Design review of a minibinder against a STAS/SEC14 domain-containing protein

The binder covers a mostly helical surface of a STAS/SEC14 domain-containing protein from an Anaerolineaceae bacterium, where aromatic side chains lie among polar and charged ones. All structures and effects on binding described here are computed, not measured.

Target sequence: MSIQVFFNEEDQIIESHLDEPFDWSIIERMVPQLSHQILERQCRRILLDFRGANLHLSTFNVYATPQKLAEEFKKLGIDIRSLKRALIFMPDDGDYRFLETVSINQAQTLRIFFDEEMAKAWLTGKKFSGKG

Starting binder, 73 residues: NLEEIEKEAERIVEEIARKVLEILKKGGSFSDAFNAVDEIVDKIPNVDVKEIVAQKAVEIMKEFERLLEELKQ

Backbone model:
């Protein structure tokens, strides 16, 4: 079991890195840790890194995951619509655009990335500088 | 047509419900049920049927979760 949730002082964001196969119970463990950081740090900018989770976006989990997250946050008094979330996945042939559409239709601020630096730039409102 | 799509979705939703109950009876985890449902939905070739089934399957998983919570109390 390897879920790392911490506040990044430099970027002023909350980071969650999943390094185990995804299952539904992970949401129940991850949300309390995120909620603690959200409330303690008064920070609603969240990076969710799923690259280590072997998660393939499917039609079912695209519909199921946003609803489960919303319910778990609600149990802890947090409206998921108040959060800005950047999700990082490995590139694949999954329905990641569909996930964005479903989440936006539920008034959630969420965007999918394949690059950590781009995700952080979006979360913080900074332009990608491009050192190359 | 829409009526045929809905009838096909209903057949698959019933398959999902039976599978989830089977997992519950054998003492399977919520994750076991989630993965089984995901496999069934992923194999549906018709996009319209798949989307209907996926949405209804979420409701089945919510009921499964409620049943598990009742067992803990």
């Amino acid at each position: 079991m390897s879920i790392q949730v911490f506040f990044n002082e430099e970027d002023q964001i909350i980071e969650s890195h999943l390094d185990e196969p995804f299952d539904w119970s992970i949401i129940e463990r991850m949300v309390p840790q995120l909620s603690h950081q959200i409330l303690e740090r008064q920070c609603r900018r969240i990076l969710l890194d799923f690259r280590g989770a072997n998660l393939h976006l499917s039609t079912f989990n695209v519909y199921a995951t946003p609803q489960k997250l919303a319910e778990e946050f609600k149990k802890l008094g947090i409206d998921i619509r108040s959060l800005k979330r950047a999700l990082i996945f490995m590139p694949d042939d999954g329905d990641y655009r569909f996930l964005e559409t479903v989440s936006i239709n539920q008034a959630q601020t969420l965007r999918i990335f394949f690059d950590e630096e781009m995700a952080k730039a979006w979360l913080t409102g900074k332009k990608f500088s491009g050192k190359g | 047509n829409l009526e045929e799509i809905e009838k096909e979705a209903e057949r698959i939703v019933e398959e999902i419900a039976r599978k989830v109950l089977e997992i519950l009876k054998k003492g399977g985890s919520f994750s076991d049920a989630f993965n089984a449902v995901d496999e069934i939905v992923d194999k549906i070739p018709n996009v319209d049927v798949k989307e209907i089934v996926a949405q209804k399957a979420v409701e089945i998983m919510k009921e499964f979760e409620r049943l598990l919570e009742e067992l803990k109390q």

The target's helices supply W24, E28, T59, F60, N61, Y63, A64, Q67, K68, E71 and K75 to this surface, and its loops add D23 and S58. Each mutant is compared with the reference, the best design so far. At first this is the starting binder, which cannot be placed reliably on the target.

The first mutant combines F to Y at position 34, in binder helix 2, with E to I at position 51, in helix 3, and is predicted to bind more tightly. A defined pose emerges, with Y34 against target W24 and F60, and I51 against target Y63. Replacing a charge with hydrocarbon beside an aromatic ring plausibly helps, although neither mutation is tested alone. This mutant becomes the reference.

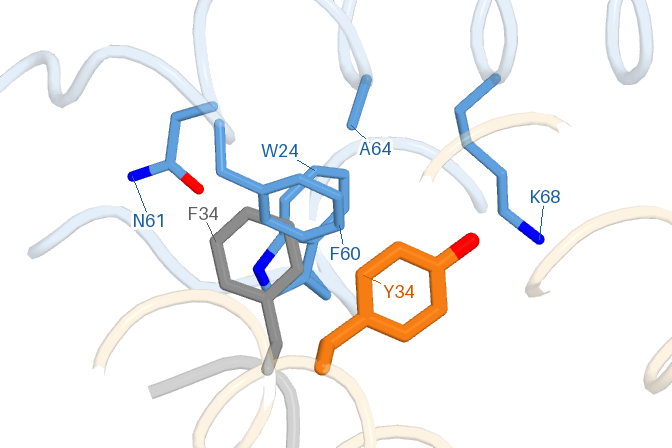
F to Y at position 34 near target W24, F60 and N61, with the old side chain gray, the new one orange and target residues blue. Dashes in these pictures mark polar contacts in a single prediction; the text follows the consensus of the predictions, so the two can differ.

E to R at position 59, in helix 3, is predicted to be tolerated. The glutamate only grazes target Q67, and the arginine finds no lasting partner. Binder D38 gains a hydrogen bond to target N61 without evident benefit, and the reference stays.

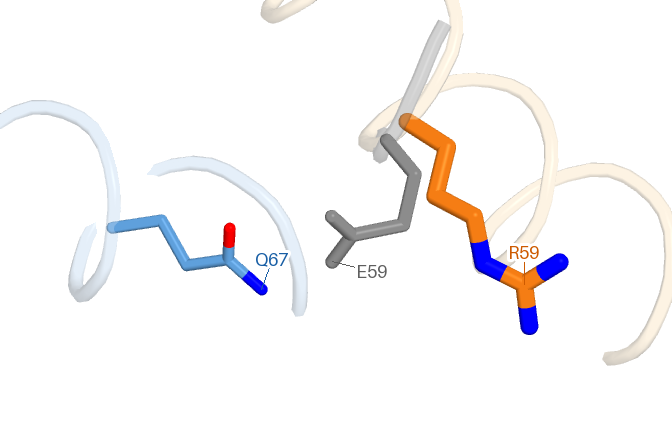
E to R at position 59, with target Q67.

With K to L at position 50 and I to L at position 51, the modelled interface deteriorates sharply. In the reference these helix 3 residues rest on target T59 and Y63 respectively, whereas the mutant has no reliable pose. Losing the lysine or changing the branching at 51 could be responsible, and both mutations are dropped.

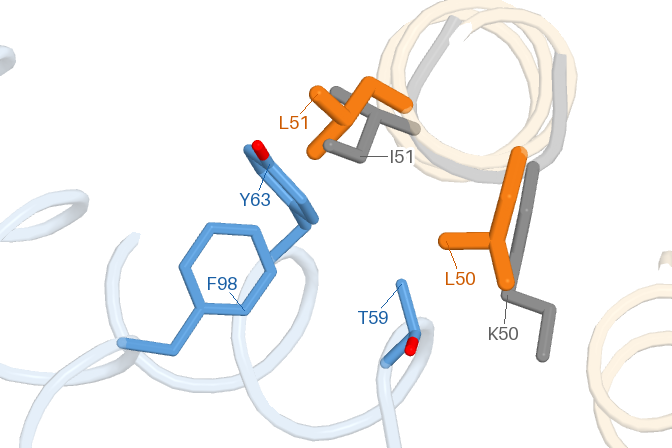
K to L at position 50 and I to L at position 51, overlaid on the reference pose with target T59, Y63 and F98.

Pairing F to M at position 30 with D to E at position 42 is predicted to be advantageous. Neither helix 2 position touches the target consistently before or after, so their contacts do not explain the gain. Binder D38 acquires a hydrogen bond to target N61, but that bond brings no benefit in the position 59 mutant. Both mutations are carried forward.

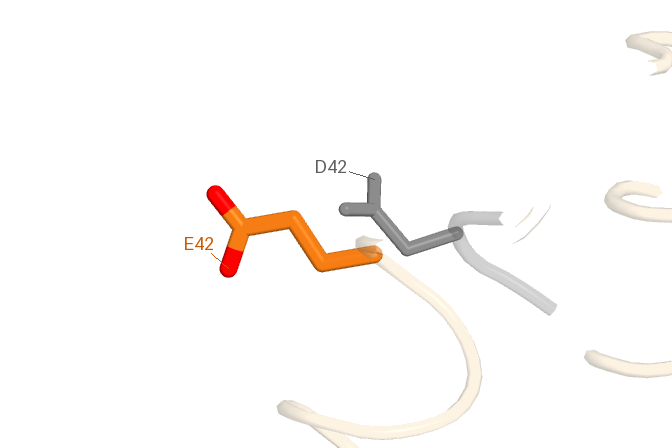
D to E at position 42, with no target residue near enough to draw.

The mutant with V to I at position 37 and E to R at position 65 is predicted to bind more weakly. Either residue at 37, in helix 2, lies against target F60. In helix 3, E65 forms a salt bridge with target K68, while R65 pairs with target E71 but sits near the positive K68 and K75. Repulsion may contribute, though E65 also has like-charged neighbours and binder D38 loses contact with F60. The reference is unchanged.

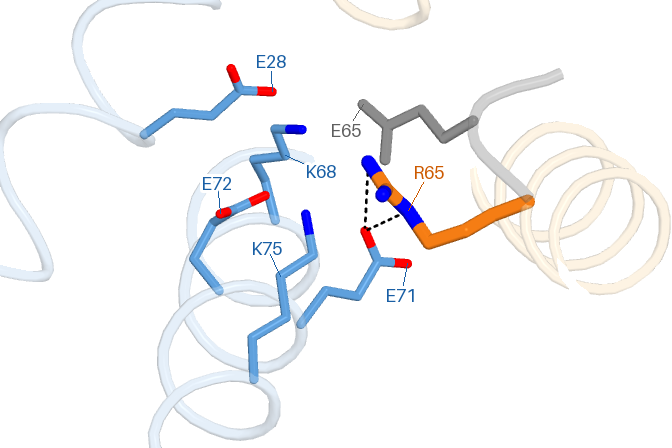
E to R at position 65, among target E28, K68, E71, E72 and K75.

S to G at position 31 and V to A at position 37, both in helix 2, are predicted to be tolerated together. Glycine gives up most of the serine's contact with target W24 and S25, while alanine still reaches target F60, suggesting that 37 needs little bulk. Neither is retained.

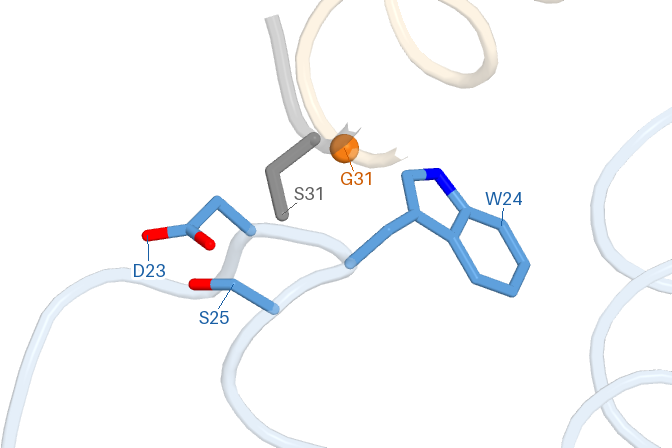
S to G at position 31, beside target D23, W24 and S25.

Y to M at position 34 with D to T at position 38 is predicted to be damaging. M34 still touches target W24 and F60, adding a backbone hydrogen bond to W24 and contact with target K68. D38 hydrogen-bonds to target S58 and N61 and leans on F60, whereas T38 bonds to W24 and N61. A flexible chain may fit the target's rings less well than tyrosine does. The pair is discarded.

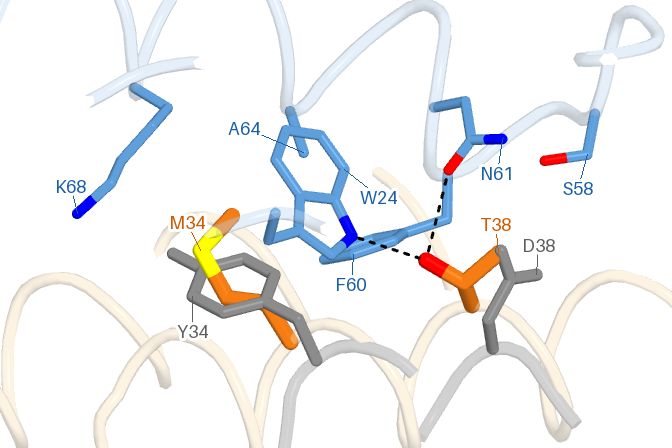
Y to M at position 34 and D to T at position 38, with target W24, S58, F60, N61 and K68.

After A to I at position 54 and K to R at position 62, both in helix 3, the modelled interface deteriorates. I54 adds target F60 to the alanine's contacts with T59 and Y63, and R62 turns a glancing contact with target E71 into a salt bridge. However, binder K50 leaves T59 and binder A57 leaves F60, as though the isoleucine props the helix away. The reference stands.

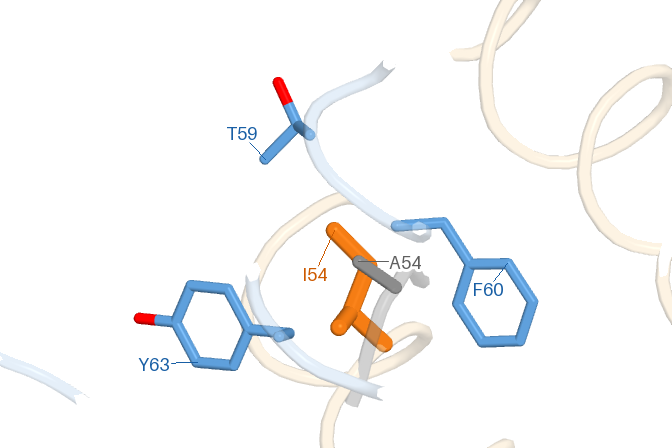
A to I at position 54, facing target T59, F60 and Y63.

A mutant carrying I to V at position 51 and A to V at position 54 is predicted to bind more weakly. The shorter V51 scarcely reaches target Y63, while V54 meets target F60 as well as T59 and Y63. Lost packing or added crowding could explain this, and neither mutation is kept.

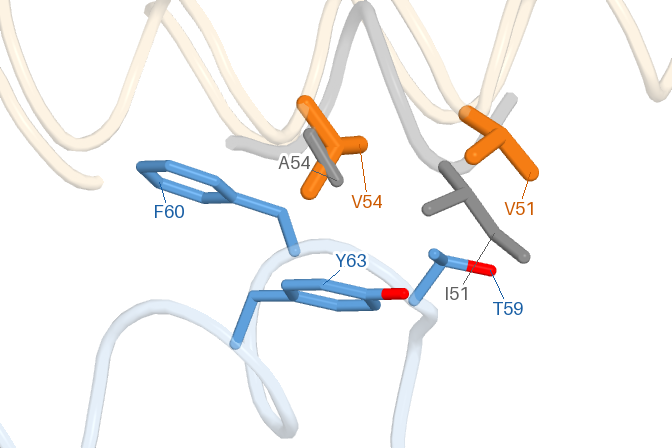
I to V at position 51 and A to V at position 54, with target T59, F60 and Y63.

On its own, D to T at position 38 is predicted to be neutral, and it is not adopted. Its hydrogen bonds again shift from target S58 and N61 to W24 and N61. This points to the methionine at 34 as the likely liability in the earlier pair.

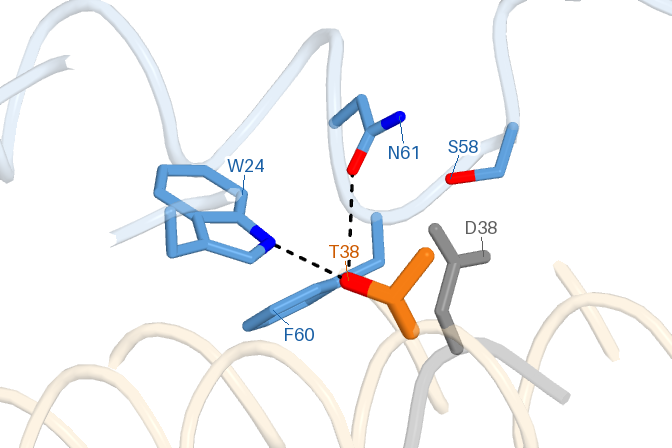
D to T at position 38, with target W24, S58, F60 and N61.

A to L at position 54, alone, is predicted to be damaging. Leucine adds contact with target F60, but binder K50, I51 and A57 lose their respective contacts with target T59, Y63 and F60. Together with the isoleucine and valine mutants, this suggests room for only a small side chain. Alanine stays.

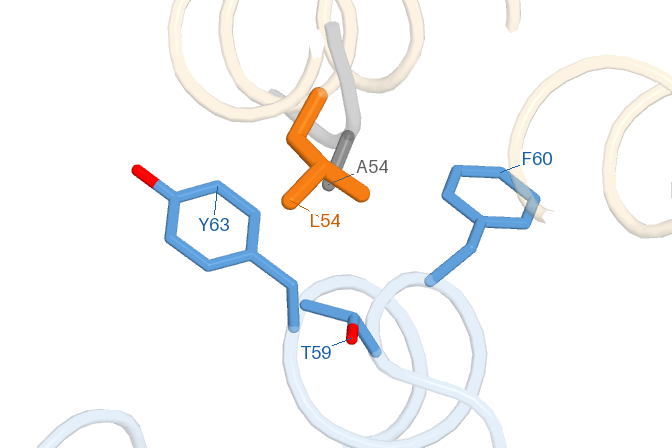
A to L at position 54, facing target T59, F60 and Y63.

With N to M at position 35, in helix 2, the modelled interface improves. Asparagine brushes target D23 and W24, and methionine merely skims W24, so the effect may be indirect. Binder S31 gains a hydrogen bond to the W24 backbone and Y34 reaches target A64, while D38 releases target F60 and N61 and I51 releases target Y63. M35 joins the reference.

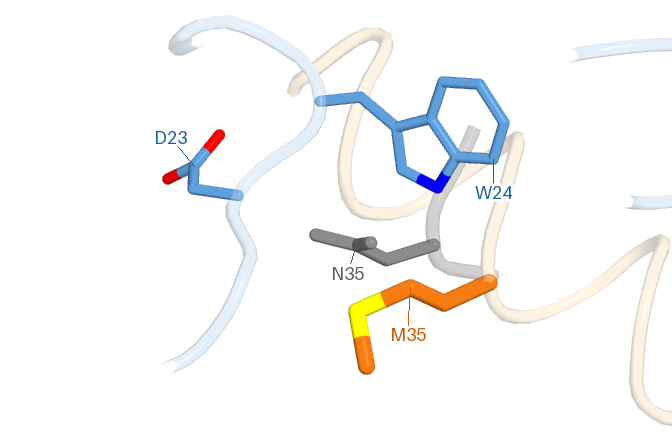
N to M at position 35, near target D23 and W24.

S to N at position 31 together with E to A at position 42 is predicted to be advantageous. N31 keeps the serine's hydrogen bonds to target D23 and the W24 backbone and also nestles against D23. E42, which by now touches target S58, gives way to an alanine with no stable contact. The closer fit at 31 may help, but the effects cannot be separated. Both are carried forward.

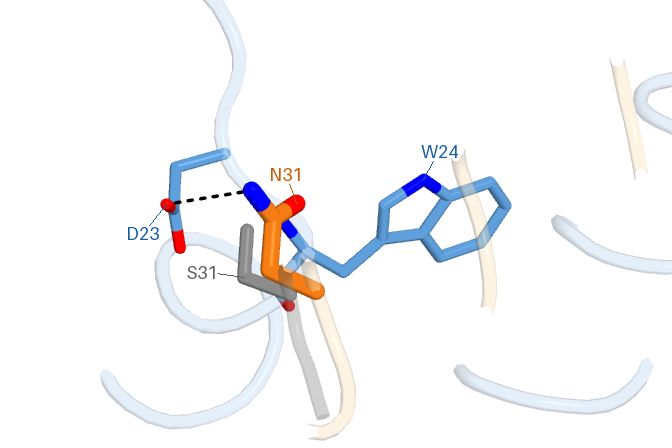
S to N at position 31, beside target D23 and W24.

Combining A to M at position 57 with E to F at position 69, both in helix 3, gives a mutant predicted to bind more weakly. A57 sits against target F60, which the longer methionine hardly touches. F69 forfeits the glutamate's salt bridge with target K75 and finds no replacement. Either loss could matter, and the reference remains.

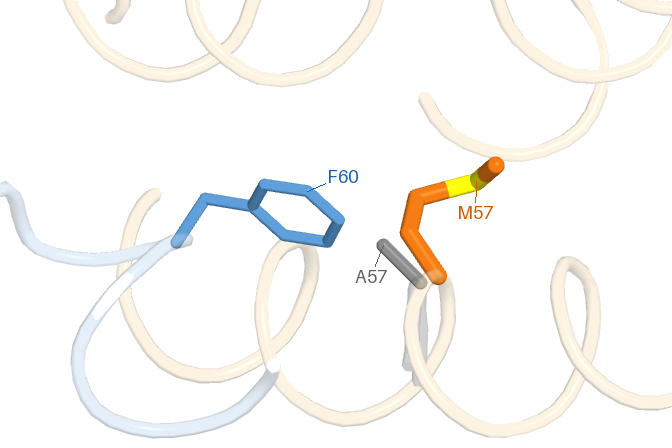
A to M at position 57, with target F60.

A to H at position 57 is predicted to be severely damaging. The binder can no longer be placed with confidence, probably because a bulky, polar ring cannot fit where the alanine meets target F60. The mutation is dropped.

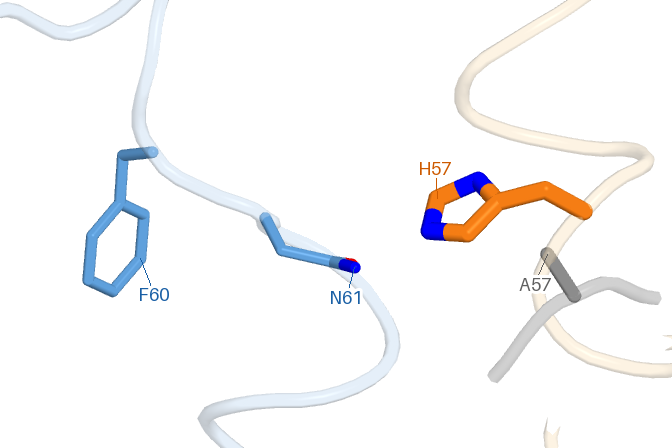
A to H at position 57, with target F60 and N61.

With N to D at position 31 and Q to S at position 55, the modelled interface deteriorates. D31 keeps the bond to the target W24 backbone but trades the hydrogen bond to target D23 for a close approach of negative charges. S55, in helix 3, touches target Y63 as the glutamine does, making repulsion at 31 the likelier cause. Neither is kept.

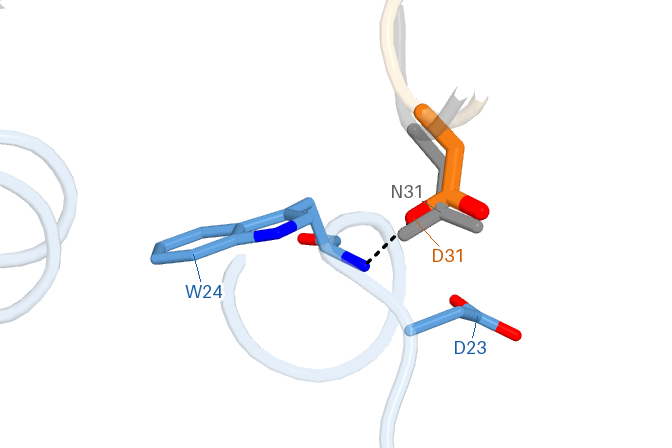
N to D at position 31, beside target D23 and W24.

The best design carries M30, N31, Y34, M35, A42 and I51. It has a confidently modelled interface and is predicted to bind far more tightly than the start.

Final binder: NLEEIEKEAERIVEEIARKVLEILKKGGSMNDAYMAVDEIVAKIPNVDVKIIVAQKAVEIMKEFERLLEELKQ

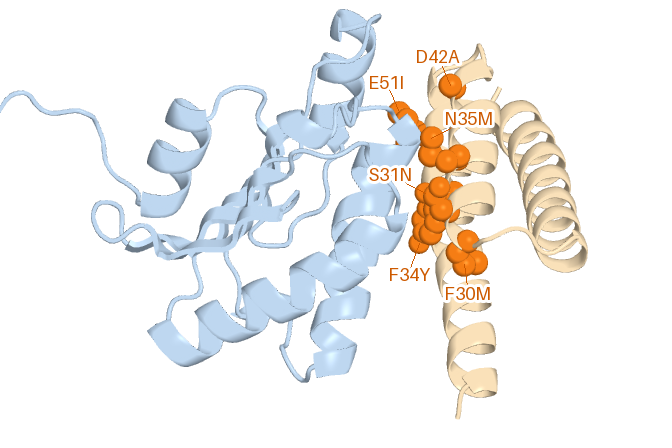
The final complex, with the target pale blue, the binder pale orange and side chains that differ from the start as orange spheres.

The predictions favor a binder that gathers two helices around target W24, F60 and Y63. On helix 2, they favor tyrosine at 34 against W24 and F60, modest hydrophobic residues at 37 and 41 against F60, and a neutral hydrogen-bonding residue at 31 beside target D23. Methionine is preferred to asparagine at 35, while 38 accepts aspartate or threonine.

On helix 3, they favor alanine at 54 and 57, close against target T59, F60 and Y63, with binder K50, Q55 and V58 packed around them. Isoleucine at 51 appears worth keeping, although its contact does not persist. Farther along, binder K62, E65 and E69 complement target E71, K68 and K75 respectively. The predictions argue most clearly against bulk at 54 or 57 and, from paired mutations only, against a negative charge at 31, losing the ring at 34, leucines at 50 and 51, or replacing the glutamates at 65 and 69.